# Designing a minibinder against an anti-sigma factor antagonist

The target was an anti-sigma factor antagonist from Streptomycetaceae, possibly one domain of a longer protein. Its binding site comprised an N-terminal strand, a neighbouring helix and nearby loops.

Target sequence: MAPLAVEVRRTPSNAAVCTLSGDLDIETLEPAREALDHLLAQRPPALVVDLGRVDFCDSSGLNLLLQTRMAAAEADLPFHLAALSGPVRHLLELTGAKAVFTIHDTVDAALPADR

Starting binder, 85 residues: SITEVDIRKYRVKIEFIGARLNPATNRYTWKYDVYIRHIGAPEGDYAEVLVIYLEVPPGETEEEVLERVIAVVRRRIREMEAEAQ

Predicted structure:
């Protein structure tokens, strides 16, 4: 089990990028919940979650992403996933959840054109 | 506490902000603010500012946690350099 690290930055256009590294599961997800809740409250012009460094994701990790999507939709906040790692991609495909997210190959592709 | 380190062409200030216990898991979330500036740039002229949240299981030392922060920062710096190409 790898401890989760969460890195938050704001782009020049003030979009928020939240990068997750390690395991995103029932025991490790709390830093991600805290960061994402804070970002939703800030109402950035876009919220991008970079998943390229997530080594493992369970149903609790998926549920956090779904809850964040719902909260973002309620706030009219564009919400994007980027750079899915193999484990995350497989989980989304297996559960059918891939269809409900806006997903990009890279963080840069998810950002507004004016950056 | 504040740690300063030079990584490649950047001077990095890492400031510990606080820790919050999750009693259900007996693990802390530690939070850091990180300020990245080009070496030679004045304080306040930052190339990037990060907020880093870390899940910290029981037994992990401050030194080990700081090493994890530095690893995140080093990776972000390499991305920043690639973006500038």
């Amino acid at each position: 089990m790898a401890p989760l690290a969460v890195e938050v930055r704001r782009t020049p256009s003030n979009a928020a990028v939240c990068t997750l590294s390690g395991d995103l599961d029932i025991e490790t997800l709390e830093p991600a919940r805290e960061a994402l809740d804070h970002l939703l409250a800030q109402r950035p012009p876009a919220l991008v979650v970079d998943l390229g460094r997530v080594d493992f994701c369970d149903s609790s990790g998926l549920n956090l992403l779904l809850q964040t999507r719902m909260a973002a939709a309620e706030a009219d906040l564009p919400f994007h996933l980027a750079a899915l790692s193999g484990p995350v991609r497989h989980l989304l495909e297996l559960t059918g959840a891939k269809a409900v997210f806006t997903i990009h190959d890279t963080v840069d592709a998810a950002l507004p054109a004016d950056r | 506490s504040i740690t300063e380190v030079d990584i490649r062409k950047y001077r990095v200030k890492i400031e510990f902000i606080g820790a919050r216990l999750n009693p259900a898991t007996n693990r802390y979330t530690w939070k850091y603010d990180v300020y990245i500036r080009h070496i030679g740039a004045p304080e306040g002229d930052y190339a990037e500012v990060l907020v880093i949240y870390l899940e910290v299981p029981p037994g992990e030392t401050e030194e080990e946690v700081l090493e994890r922060v530095i690893a995140v920062v080093r990776r972000r710096i390499r991305e920043m350099e690639a973006e500038a190409q």

All structures and outcomes here were predicted by a model, and none was measured.

Initially, the binder's fourth strand paired with the target, with binder V51, Y53 and E55 making backbone hydrogen bonds to target V8, V6 and L4, respectively. Each step mutated the incumbent, the best binder so far. Residues belong to the binder unless marked as the target's.

## 1. L50Y and Y53R

Together, L50Y and Y53R caused a large predicted loss. On strand 4, L50 had rested against target E7 and R9, and Y53 against target V6, V8, P31, E34 and A35. The variant could not be placed reliably. Arginine may have suited that mostly nonpolar patch poorly, but neither mutation was isolated.

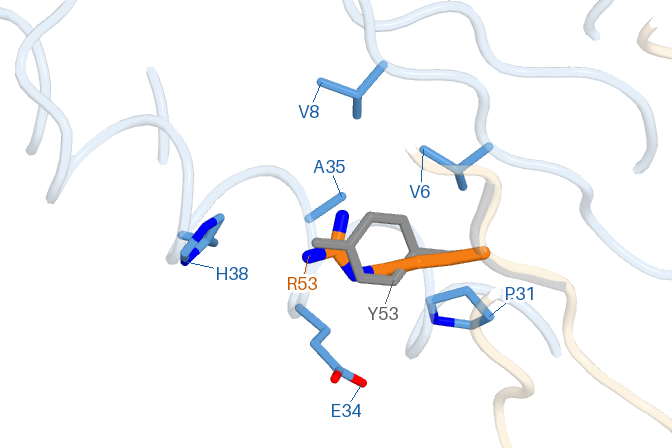
Y53R overlaid on the earlier pose near target V6, V8, P31, E34, A35 and H38, with the old side chain gray, the new orange and target residues blue. Dashes in these pictures mark polar contacts in a single prediction; a bond that most other predictions lack is treated as absent in the text.

## 2. N22D

N22D made a much poorer predicted binder. On strand 2, asparagine had only grazed target E30, and aspartate kept no consistent contact. Repulsion from this acidic region was plausible, though the contacts alone did not explain so large an effect.

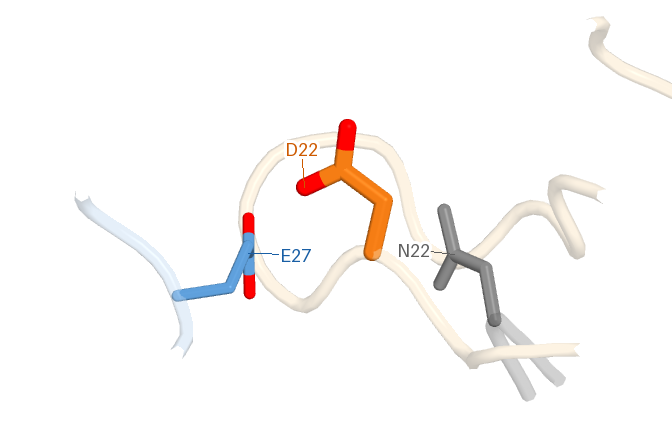
N22D near target E27, with the old binder overlaid on the new pose.

## 3. V51E

V51E brought a predicted gain and entered the incumbent. This strand 4 position kept its backbone bond to target V8. Elsewhere, T29 gained packing and a hydrogen bond with target E34, which lost its salt bridge to R20, while Y53 traded contact with target V8 for a hydrogen bond to target H38. The benefit may therefore have been indirect.

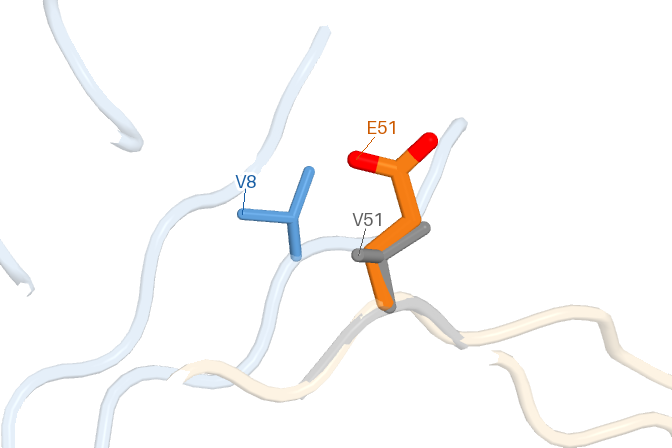
V51E beside target V8.

## 4. R76A

A predicted loss followed R76A. On helix 1, arginine had lain against target R9 despite their like charges, whereas alanine merely brushed target E7. The salt bridge from R27 to target E27 also disappeared. The lost contacts apparently outweighed any relief from repulsion.

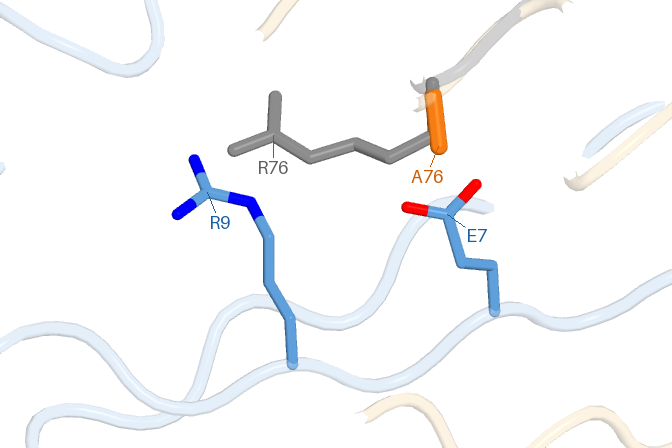
R76A near target E7 and R9.

## 5. Y53I

With Y53I, the predicted loss was large. Tyrosine had touched target V6, P31, E34 and A35 and hydrogen-bonded to target H38; isoleucine left no dependable binding mode. A shorter, branched side chain probably could not span the target's strand and helix.

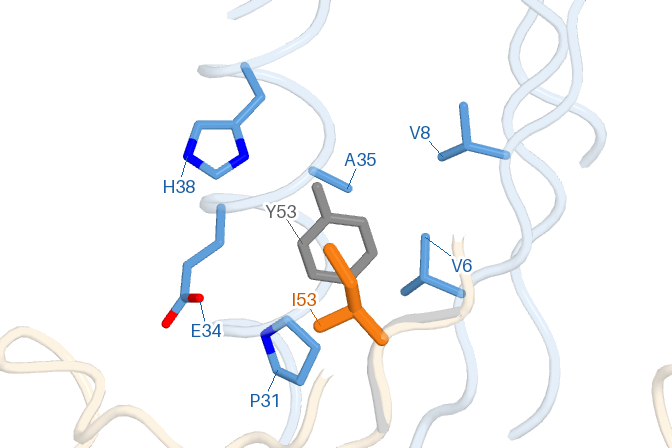
Y53I overlaid on the earlier pose, among target V6, V8, P31, E34, A35 and H38.

## 6. L50N and E79H

Combining L50N with E79H gave a far poorer predicted binder. N50 replaced packing against target E7 with a hydrogen bond, while position 79, on helix 1, lost its faint contact with target R53. The hydrogen bonds gained in step 3 vanished, and E48 approached the like-charged target E7. Either mutation could have been responsible.

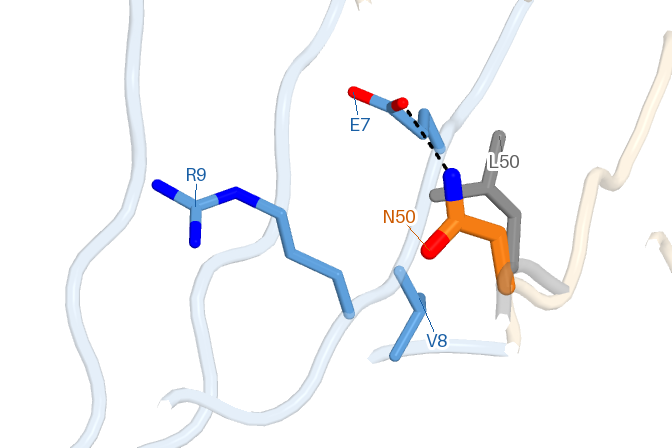
L50N beside target E7, V8 and R9.

## 7. L50R and L54F

L50R and L54F produced a large predicted loss. The two strand 4 leucines had contacted target E7 and A5, respectively, and without them the binder's placement became uncertain. Arginine may have been repelled by target R9, or phenylalanine may have crowded the paired strands.

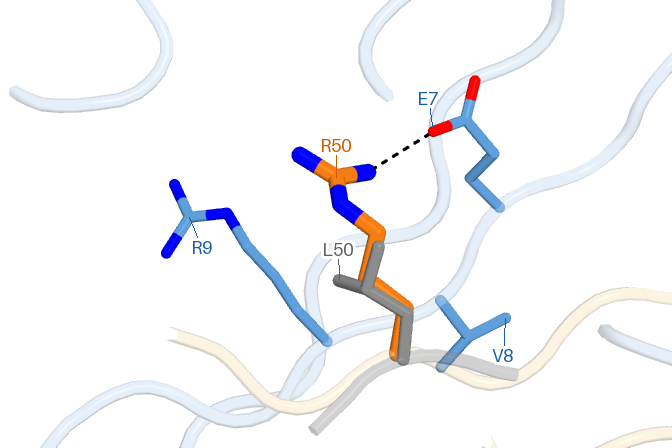
L50R near target E7, V8 and R9.

## 8. E48D and Y53W

The design carrying E48D and Y53W was a much poorer predicted binder. On strand 4, the shorter D48 scarcely reached target R9. Tryptophan kept the backbone bond and gained packing with target V8 and H38, but lost tyrosine's contact with target E34 and hydrogen bond to target H38. R27 and T29 also lost polar contacts. The larger ring may have shifted the interface, though its effect was not isolated.

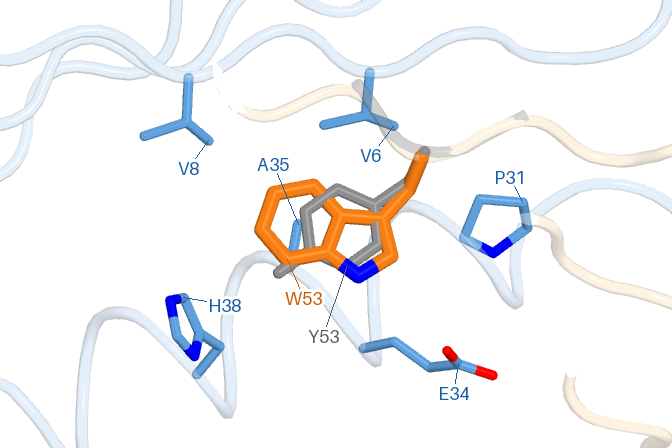
Y53W among target V6, V8, P31, E34, A35 and H38.

## 9. L50V and V72N

L50V with V72N led to a large predicted loss. V50 still lay against target E7, but position 72, on helix 1, went from packing there to just skimming target A5 and E7. Contacts from T29 and E55 also thinned. A smaller residue and a more polar one perhaps loosened the fit together.

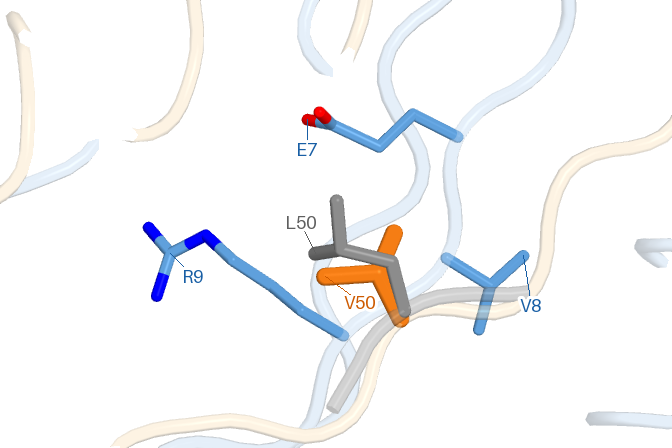
L50V beside target E7, V8 and R9.

## 10. I52Y and Y53Q

Pairing I52Y with Y53Q yielded a far poorer predicted binder. I52, on strand 4, had hardly touched target V6, while Y53 had bridged the target's strand and helix. No reliable complex emerged. Losing the ring at position 53 was a likely cause, given step 5, although bulk at 52 may have contributed.

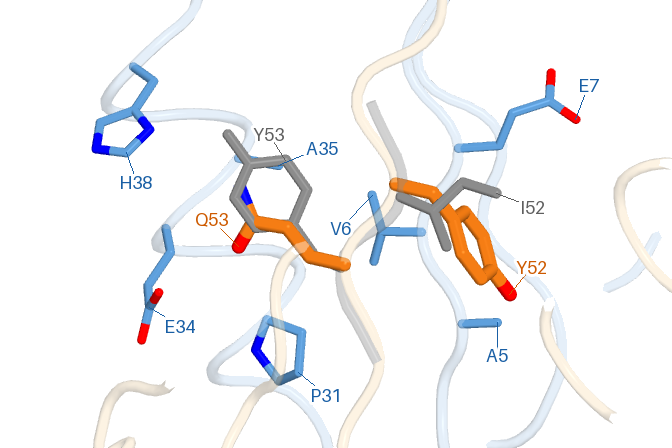
Y53Q and I52Y overlaid on the earlier pose, near target A5, V6, E7, P31, E34, A35 and H38.

## 11. T29K and I52W

T29K and I52W resulted in a large predicted loss. T29, on strand 3, had nestled against target P31 and E34, hydrogen-bonding to the latter; I52 had been marginal to the interface. The variant had no convincing docked position. Lysine may have been too long despite the acids nearby, or tryptophan may have disturbed the binder's own packing.

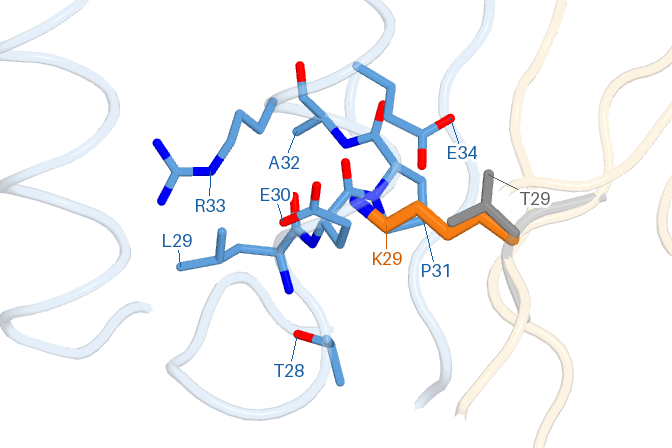
T29K overlaid on the earlier pose, alongside target T28 through E34.

## 12. R20H

R20H made a better predicted binder, which became the incumbent. Both arginine and histidine at this strand 2 position only grazed target E34, and T29 lost its packing and hydrogen bond with that residue. These contacts did not explain the gain.

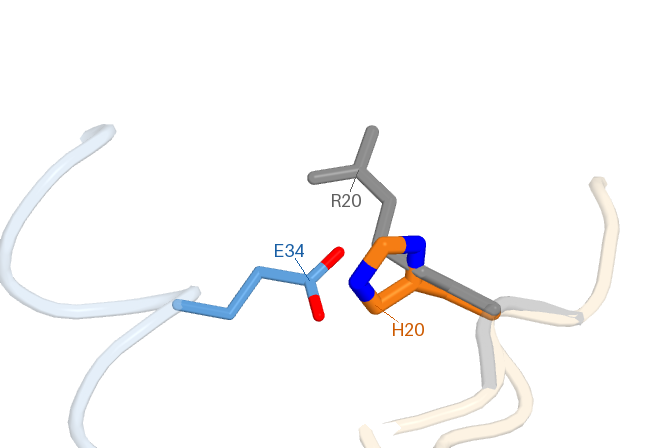
R20H near target E34.

## 13. L54M and E55D

L54M and E55D delivered a predicted gain, and both were carried forward. Methionine preserved leucine's contact with target A5. Aspartate retained glutamate's contacts with target L4, T28 and P31, adding packing against target P3 and another hydrogen bond to the backbone of target L4. R27 gained contacts with target E27, while E48 lost a salt bridge to target R9. The shorter acid may have fitted more snugly, but the credit belonged to the pair.

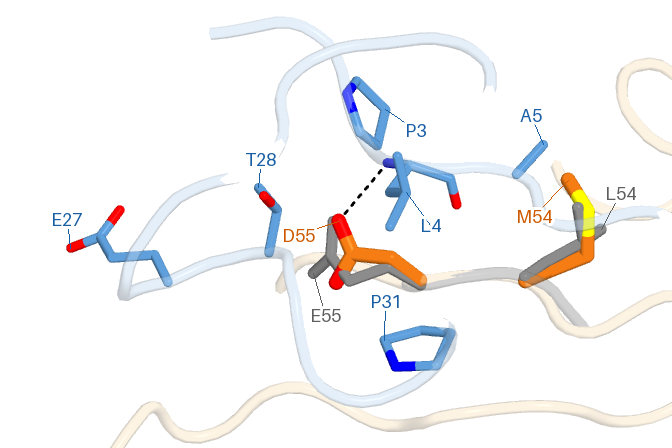
E55D and L54M among target P3, L4, A5, E27, T28 and P31.

## 14. E51F

E51F left predicted binding about the same, so the incumbent stayed. Phenylalanine kept the backbone bond to target V8 and added packing there. Salt bridges formed from K31 to target E34 and from E48 to target R9, without evident net benefit.

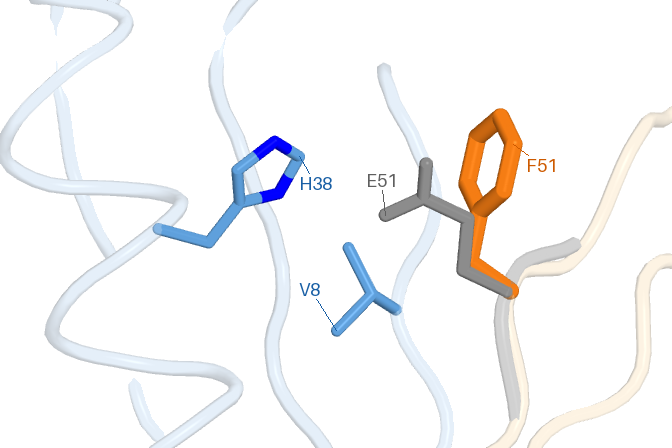
E51F near target V8 and H38.

## 15. E51I

E51I was essentially neutral in the prediction and was not kept. The backbone bond to target V8 persisted, and Y53 regained contact with that residue. Isoleucine's match with glutamate suggested that this incumbent needed no charge here.

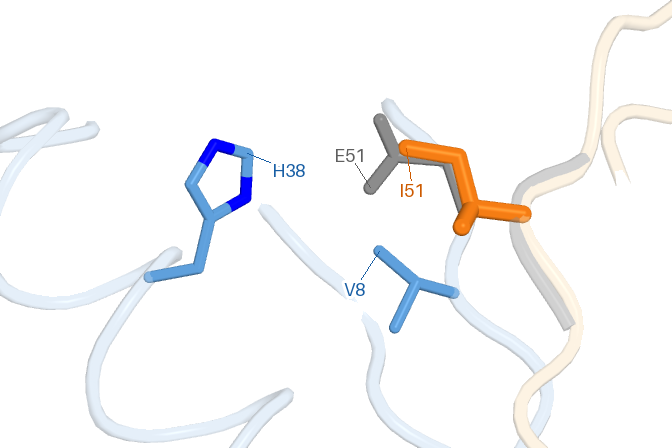
E51I near target V8 and H38.

## 16. E51D and I52L

E51D with I52L made no clear predicted difference, and the incumbent remained. D51 maintained the backbone bond to target V8, while L52 settled against target E7, which isoleucine had only brushed. Both conservative mutations seemed compatible with strand pairing.

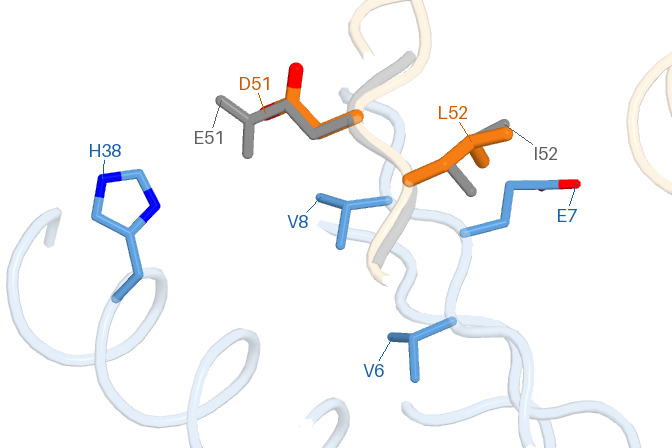
E51D and I52L near target V6, E7, V8 and H38.

## What this target wanted from a binder

The best design came from step 13. Carrying R20H, V51E, L54M and E55D, it was a far better predicted binder than the start, with a confidently modelled interface.

Final sequence: SITEVDIRKYRVKIEFIGAHLNPATNRYTWKYDVYIRHIGAPEGDYAEVLEIYMDVPPGETEEEVLERVIAVVRRRIREMEAEAQ

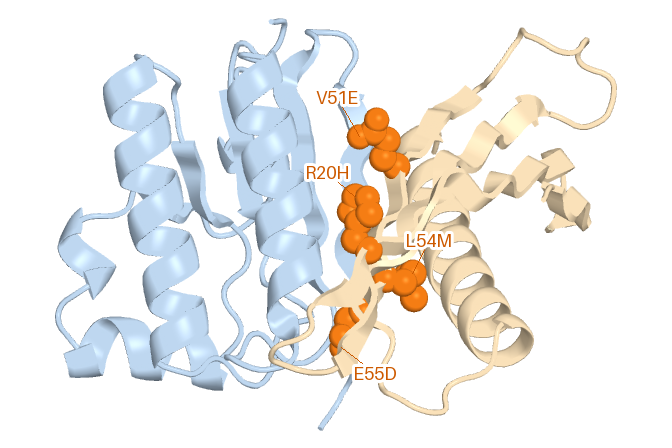
The final complex, with the target pale blue, the binder pale orange and side chains differing from the start as orange spheres.

The predictions favored a strand paired through binder positions 51, 53 and 55 with target V8, V6 and L4. Position 53 preferred tyrosine, lying against target P31, E34 and A35. Position 51 accepted acidic or nonpolar residues, probably because it bound through its backbone, although glutamate outperformed the original valine. Methionine at 54 and aspartate at 55 were favored together, as was histidine at 20, for unclear reasons.

Around that strand, the predictions favored keeping nonpolar L50 and V72 against target E7, long R76 against target R9, and small T29 against the target's helix. They argued directly against isoleucine at 53, aspartate at 22 and alanine at 76. On evidence from paired mutations only, they also discouraged other replacements of Y53, aromatic residues at 52, and changes to T29, E48, L50, V72 or E79.